# Side-chain swaps in a minibinder against a Helcococcus kunzii Ig-like protein

Target, a bacterial Ig-like domain-containing protein from Helcococcus kunzii: MKKKFFIYLIILTLFLNACSKRELKYTFQKDIENQNISIEAEIQSNKNIMAIYTNNFDETLNTGLEVKYYYLEGKEWKEISTGYETWNSIMMEIQSGESYKEEISFEKHLNDEDLKPGKYRISKTFTLENSKKIVIKSIYFTIE

Starting minibinder, 73 residues: MELPPVYISQREFQALLRRLQRILEGNPDLSASLRIRVIQLPNSDPDGRYRYYEMIFSQGDLVLRVPVLVRDD

Computed backbone of the complex, before any changes:
Amino acid sequence: MKKKFFIYLIILTLFLNACSKRELKYTFQKDIENQNISIEAEIQSNKNIMAIYTNNFDETLNTGLEVKYYYLEGKEWKEISTGYETWNSIMMEIQSGESYKEEISFEKHLNDEDLKPGKYRISKTFTLENSKKIVIKSIYFTIE
Amino acid sequence: MELPPVYISQREFQALLRRLQRILEGNPDLSASLRIRVIQLPNSDPDGRYRYYEMIFSQGDLVLRVPVLVRDD
């Protein structure tokens, strides 16, 4: 009986929010496109990146909301703790030839005081639905 | 069950997804029983103003489909 009520509550949360942004100066570096996932990315603010992933495979591409963050210390990429690992029940399915656009936000795990100059890497994992192959794509950026 | 289309901006869509993620993170029992699929579908909008998604919420026998049309900011 209350199952429909729960789903309607989720929909009601759609009506919450407003945002403001400020600009960060950045030089963006694309990942090498040796695979059938092309990526375009743009820094939108201190804490936000807009990324577009295009599926150039012949099968459906699956991904979630999780990304991993790395900071370059010396010669090593060190994973930045996001505070929580989530087991994601949300699956994003990208049909062959289609693109998925997402905003990647640093807010959950990077405070302004912790966001320091340096080189960063964001990595996202995809799975091909039929072949079950795993593909990892990275976005590189520098905060000056 | 299919609901009427929801029209939102890209920023609102991402905020919705993040909020859903947070709800699932805070409730392990719900996360175990609720599946959310977001499928980008071929866009038949002749003006190209919207990306067409279908959000599918599944919990046991209950399936709710929500068409979501997302405009660029």

The starting binder paired its second strand with the backbone of target S89, M91 and E93. Its first helix lay against target M50, L65, M92 and K101 to E103, and also reached the target's hydrophobic N-terminal segment. All structures and changes in binding described here were computed, and none was checked by experiment.

## R19M + F57Y + Q59D

With R19M + F57Y + Q59D, the modelled interface was essentially unchanged, and the starting design stayed. Binder R19, in the first helix, had rested on target T13. Methionine lost that contact and the pose shifted, while the two third-strand positions made no lasting contact before or after.

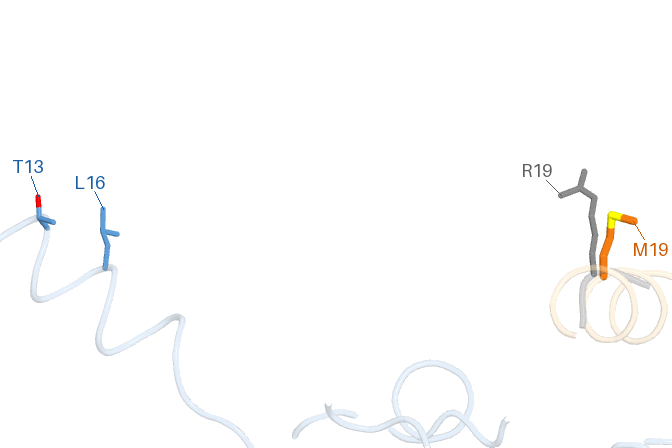
R19M beside target T13 and L16, with the old side chain gray, the new one orange and target residues blue. Dashes in these pictures mark polar contacts in a single prediction; the text counts only contacts that most of the models share.

## V38H

V38H left the modelled interface about level and was not kept. In the binder's second strand, V38 had packed against target M92 and formed backbone hydrogen bonds with M91 and E93. Histidine only grazed target E93 and E98, but the binder shifted, and new contacts, including a salt bridge from its R11 to target E103, may have compensated.

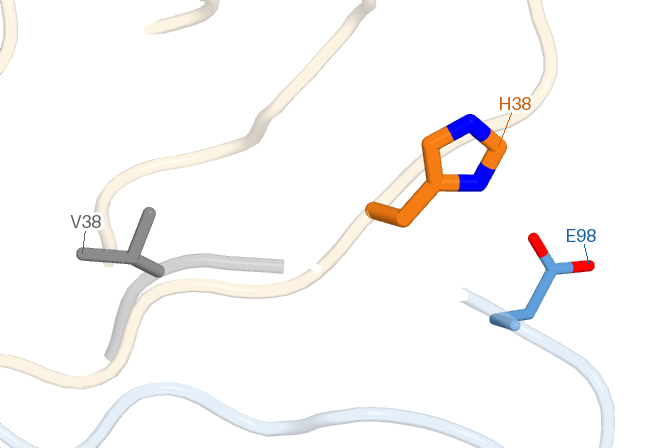
V38H near target E98, with the two binders overlaid.

## Q40V

Q40V improved the modelled interface greatly, and this mutant became the best design so far. Glutamine, further along the second strand, had touched target E98 and hydrogen-bonded to the S99 backbone. In a shifted pose, valine preserved the backbone bond to target E93 and packed against I94 and Y100. A compact, strand-favoring hydrophobic side chain probably suited those nonpolar neighbors better than an amide.

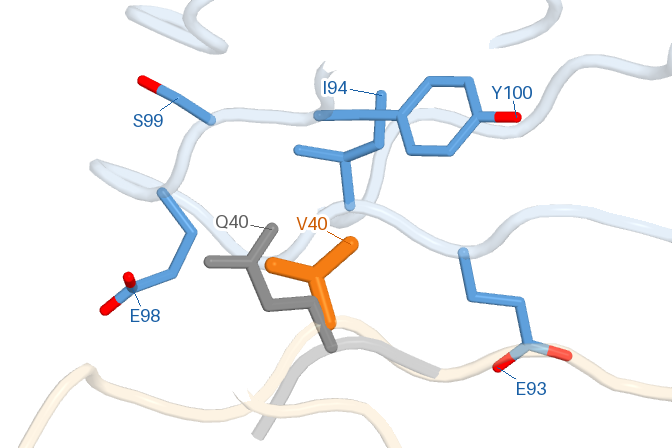
Q40V among target E93, I94, E98, S99 and Y100.

## I36V + V40F + L41R

After I36V + V40F + L41R, the modelled interface deteriorated sharply, leaving no reliable pose. Binder I36 had packed against target I90, while loop residue L41 only brushed E98. Phenylalanine may have been too large for valine's place beside target I94 and Y100, though the three swaps could not be separated.

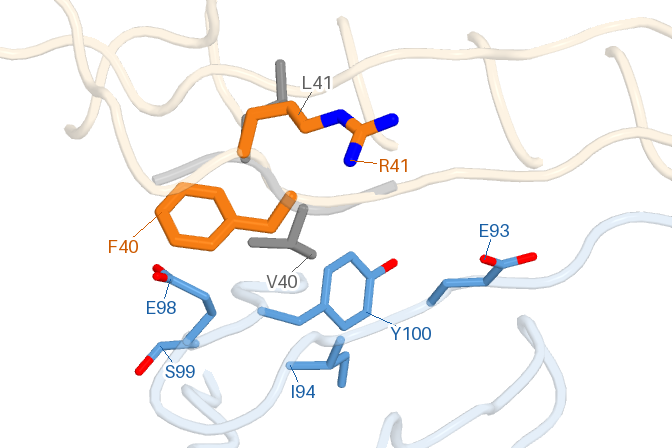
V40F + L41R placed on the earlier pose, near target E93, I94 and Y100.

## V38S

V38S caused a large deterioration of the modelled interface. Serine hydrogen-bonded to the backbone of target E93 and Q95, but gave up the packing on M92 and the pairing with M91. The pose moved, and binder V40 lost its backbone bond to target E93. Since histidine had been tolerated here, disturbed strand pairing around position 40 may have mattered more than polarity alone.

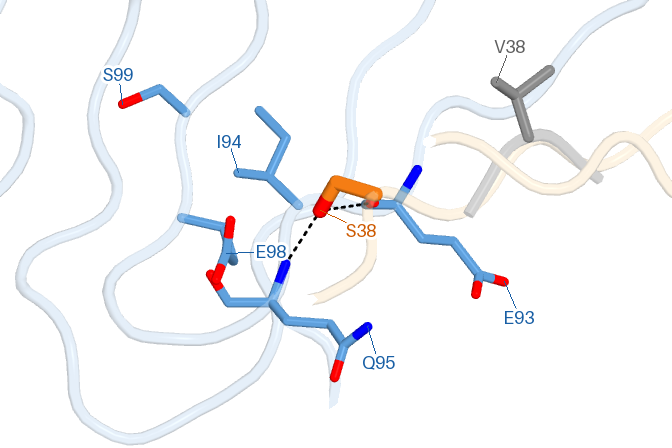
V38S near target E93, I94 and Q95, with the two binders overlaid.

## R18N + Q21D + L41V

The mutant R18N + Q21D + L41V improved the modelled interface and became the best design so far. Binder R18, in the first helix, had pressed against the likewise positive target K108, so neutral asparagine plausibly relieved a repulsion. Binder D21 kept glutamine's contact with target L65, V41 grazed Q95, and V40 gained packing on E98. No swap was tested alone.

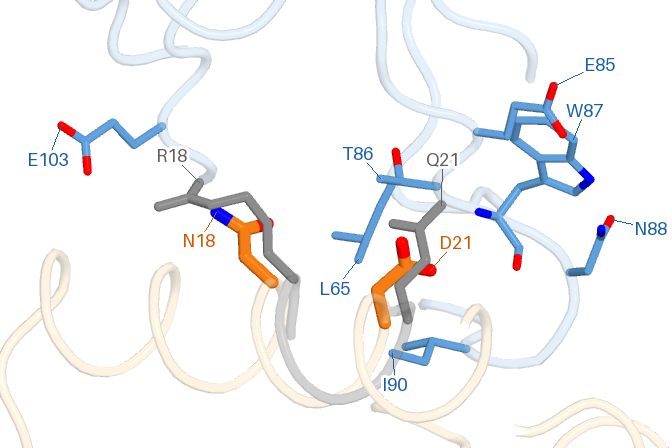
R18N + Q21D near target L65, W87, I90 and E103.

## E12M + S31A + S33T + Q59R

With E12M + S31A + S33T + Q59R, the modelled interface improved, and all four swaps were carried forward. Only S31, in the binder's second helix, had even brushed the target, at S89, and none of the new residues made a lasting contact. The contacts did not explain the gain.

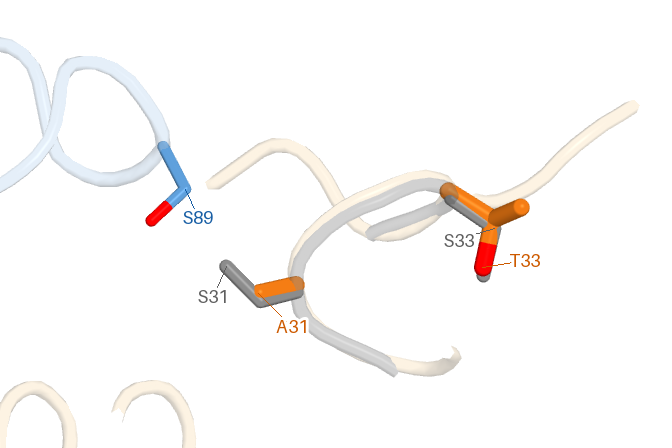
S31A + S33T near target S89.

## M1E + Q10E + L24F + V40E

M1E + Q10E + L24F + V40E made the modelled interface deteriorate severely, and no dependable pose emerged. Binder Q10 had packed against target M50 and K101, whereas M1 and L24 contributed little contact. Glutamate at 40 was a plausible culprit, bringing charge to hydrophobic target I94 and Y100, close to acidic E93 and E98.

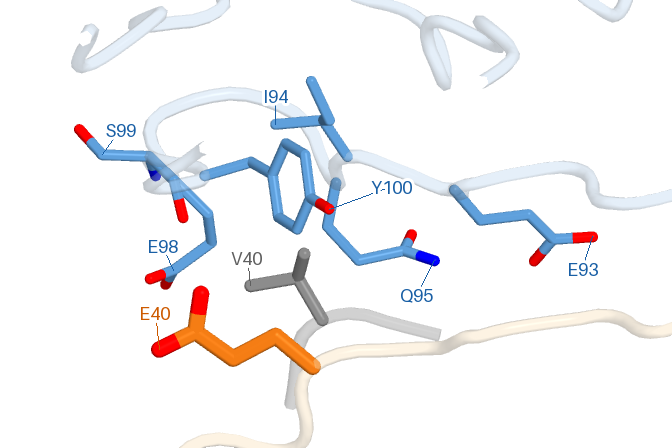
V40E among target E93, I94, E98 and Y100.

## Y53R

Under Y53R, the modelled interface deteriorated. The tyrosine, in the binder's third strand, had packed against target Y100, whereas arginine merely skimmed S99, Y100 and K101. A flexible, charged side chain was probably a poor substitute for a ring against this aromatic residue.

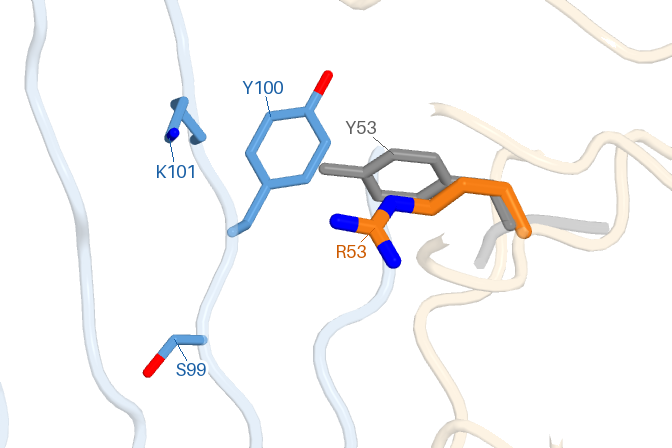
Y53R beside target S99, Y100 and K101.

## Q10K + L17V + Y53F

Q10K + L17V + Y53F brought a steep deterioration of the modelled interface, with a shift in pose. Binder Q10 had hydrogen-bonded to the backbone of target K101. Lysine lost that bond and the packing on target M50 and K101, and placed like charges together. Binder V17 and F53 still met target L65 and Y100 respectively, making lysine the likeliest, though unproven, cause.

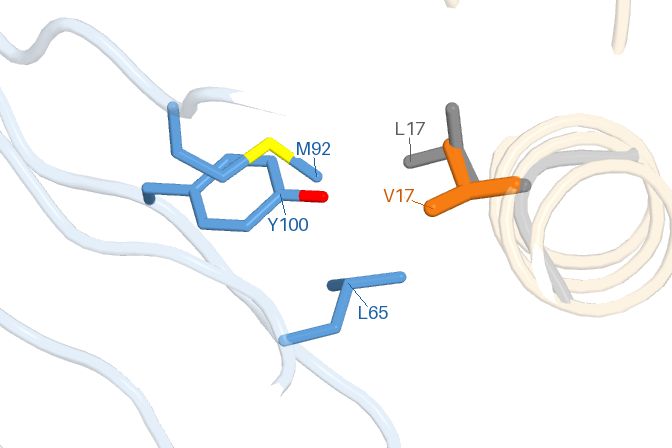
L17V with target L65, M92 and Y100, with the two binders overlaid.

## V40N + P42R + D72S

For V40N + P42R + D72S, the modelled interface deteriorated greatly. Asparagine added hydrogen bonds to the backbone of target Q95 and S99 but abandoned I94 and Y100, echoing the original glutamine. In the binder's loops, R42 barely reached target E98, where proline had packed, and S72 traded a salt bridge with K101 for a backbone hydrogen bond. The new bonds apparently could not offset these losses.

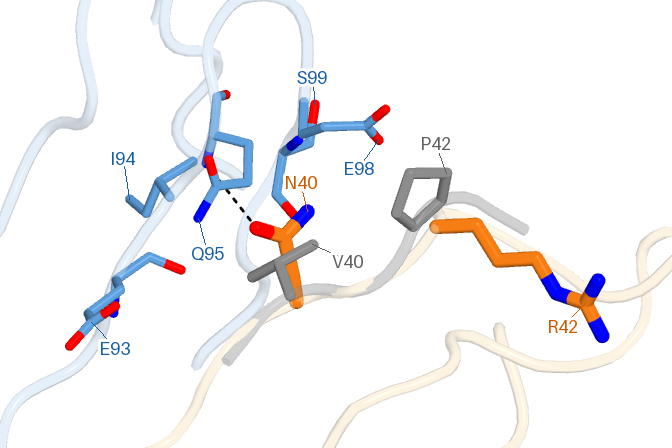
V40N + P42R near target I94, Q95, E98 and S99, with the two binders overlaid.

## E25M + R37N + P42R

E25M + R37N + P42R led the modelled interface to deteriorate. Binder M25 gained packing on target E85 and W87, and R42 formed a salt bridge with E98. However, the second strand's salt bridge from R37 to target E93 became a hydrogen bond, and binder R51 sat near the like charge of target K101. Those costs may have outweighed the additions.

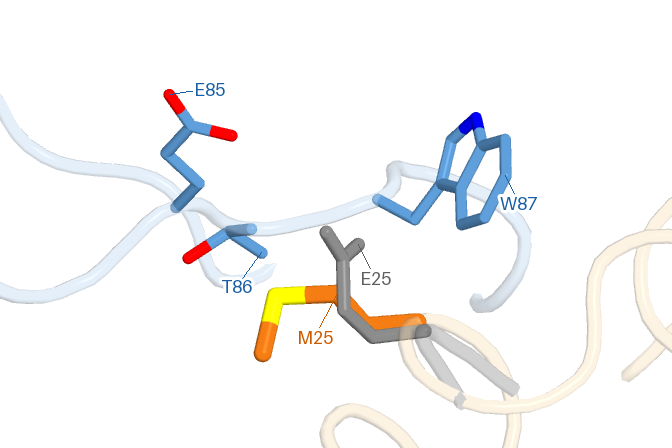
E25M beside target E85, T86 and W87.

## V40Y

With V40Y alone, the modelled interface deteriorated sharply. Tyrosine lost both the backbone bond to target E93 and the packing on I94 and Y100, making only glancing contacts. The ring was probably too bulky to fit while the strands remained paired, consistent with the earlier phenylalanine mutant.

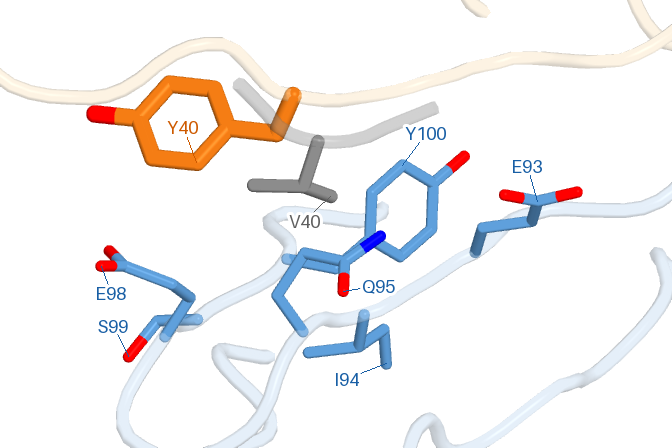
V40Y among target E93, I94, E98, S99 and Y100.

## Q14E + N18S + L34V + R37M

Q14E + N18S + L34V + R37M produced a large deterioration of the modelled interface. Binder E14 kept glutamine's contacts, but these now set a negative charge against target E102 and E103. Binder M37 packed on target M91 in place of the salt bridge to E93, while S18 and V34 made no lasting contact. Either charge change could have contributed.

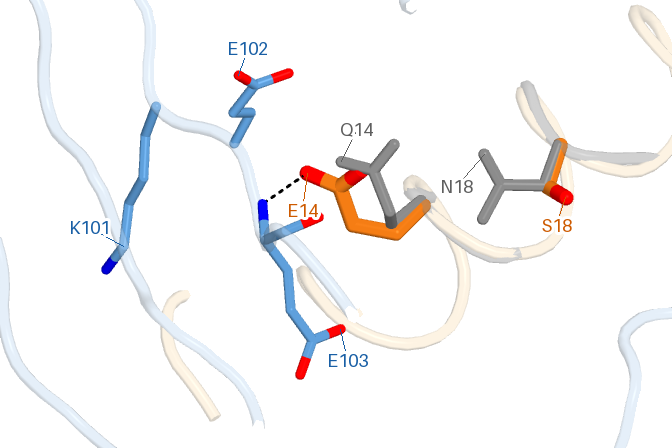
Q14E + N18S near target K101, E102 and E103, with the two binders overlaid.

## I36V + V40E + Y53K + D72E

After I36V + V40E + Y53K + D72E, the modelled interface deteriorated heavily and the pose moved. Binder V36 and E72 preserved their predecessors' contacts. E40 retained only its backbone bond to target E93, and K53 lost touch with the target. Removing both of these hydrophobic partners of target Y100 was the likely cause.

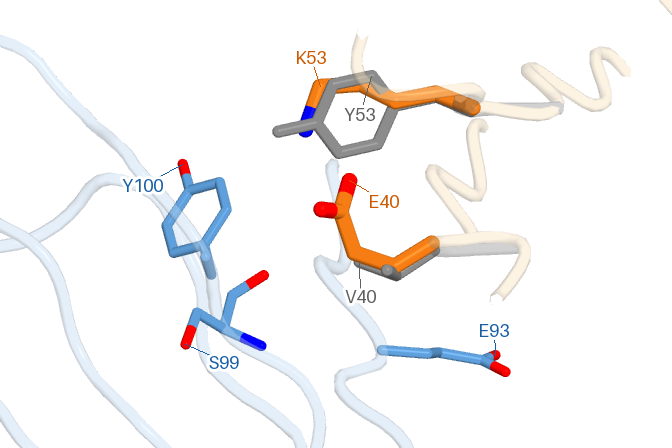
V40E + Y53K near target E93, S99 and Y100, with the two binders overlaid.

## R11E + D21K + I36L + I39V

The modelled interface of R11E + D21K + I36L + I39V deteriorated. Binder K21 gained a salt bridge to target E66, and both strand swaps kept their packing. Reversing the charge at binder position 11, however, removed a salt bridge to target E103, and binder E25 now lay near acidic target E66. The electrostatic balance may have worsened overall.

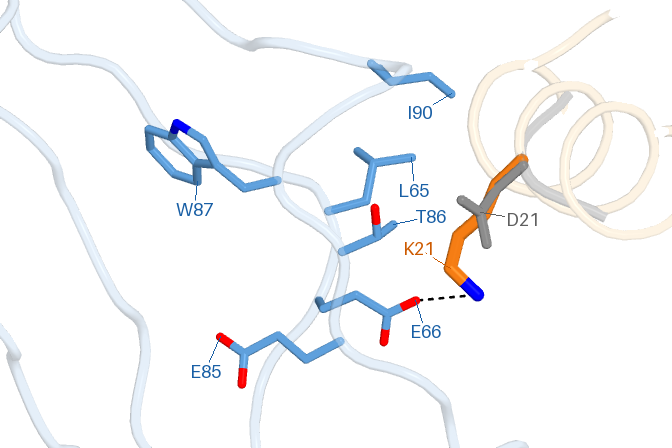
D21K near target L65, E66 and W87.

## Q10L + V38F + V41E + D73P

With Q10L + V38F + V41E + D73P, the modelled interface deteriorated severely, yielding no trustworthy pose. Leucine could not supply the side-chain hydrogen bond from binder position 10 to target K101, and phenylalanine may have crowded target M92. Binder V41 and D73 had made only marginal contacts. No single swap could be blamed.

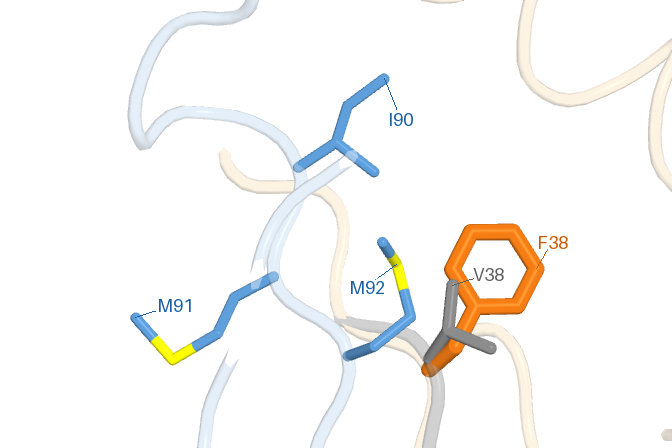
V38F placed on the earlier pose, beside target I90, M91 and M92.

## What the predictions favor at this target

The best design overall carried E12M + R18N + Q21D + S31A + S33T + Q40V + L41V + Q59R. Its modelled interface was confidently predicted and greatly improved over the start.

Final sequence: MELPPVYISQRMFQALLNRLDRILEGNPDLAATLRIRVIVVPNSDPDGRYRYYEMIFSRGDLVLRVPVLVRDD

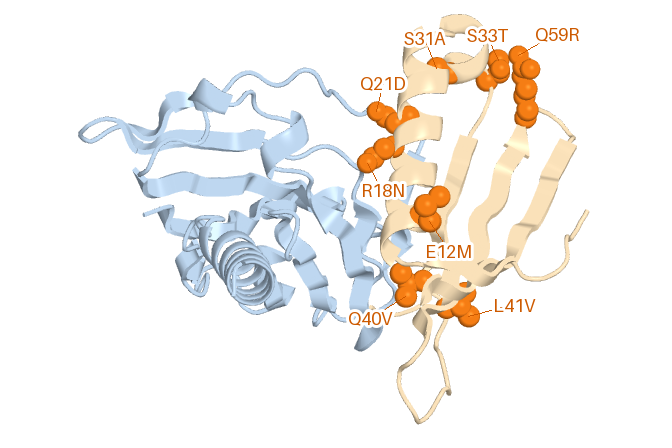
The final complex, with the target pale blue, the binder pale orange and side chains that differ from the start as orange spheres.

The predictions favored a binder strand paired with target M91 and E93, with I36 packed on target I90 and V38 on M92. The clearest preference was at binder position 40, where compact, hydrophobic valine met target I94 and Y100. Every mutant with a polar, charged or aromatic residue there fared far worse. Aromatic Y53 covered target Y100 better than arginine did.

Around this core, evidence from combined swaps favored neutral glutamines at binder positions 10 and 14, with helix residues L17 and D21 against target L65. Complementary charges paired binder R11 with target E103, R37 with E93, and D72 with K101. The features to avoid were serine at binder position 38, positive charge facing target K101 or K108, acid facing target E102 and E103, and extra hydrogen bonds gained at the expense of core packing.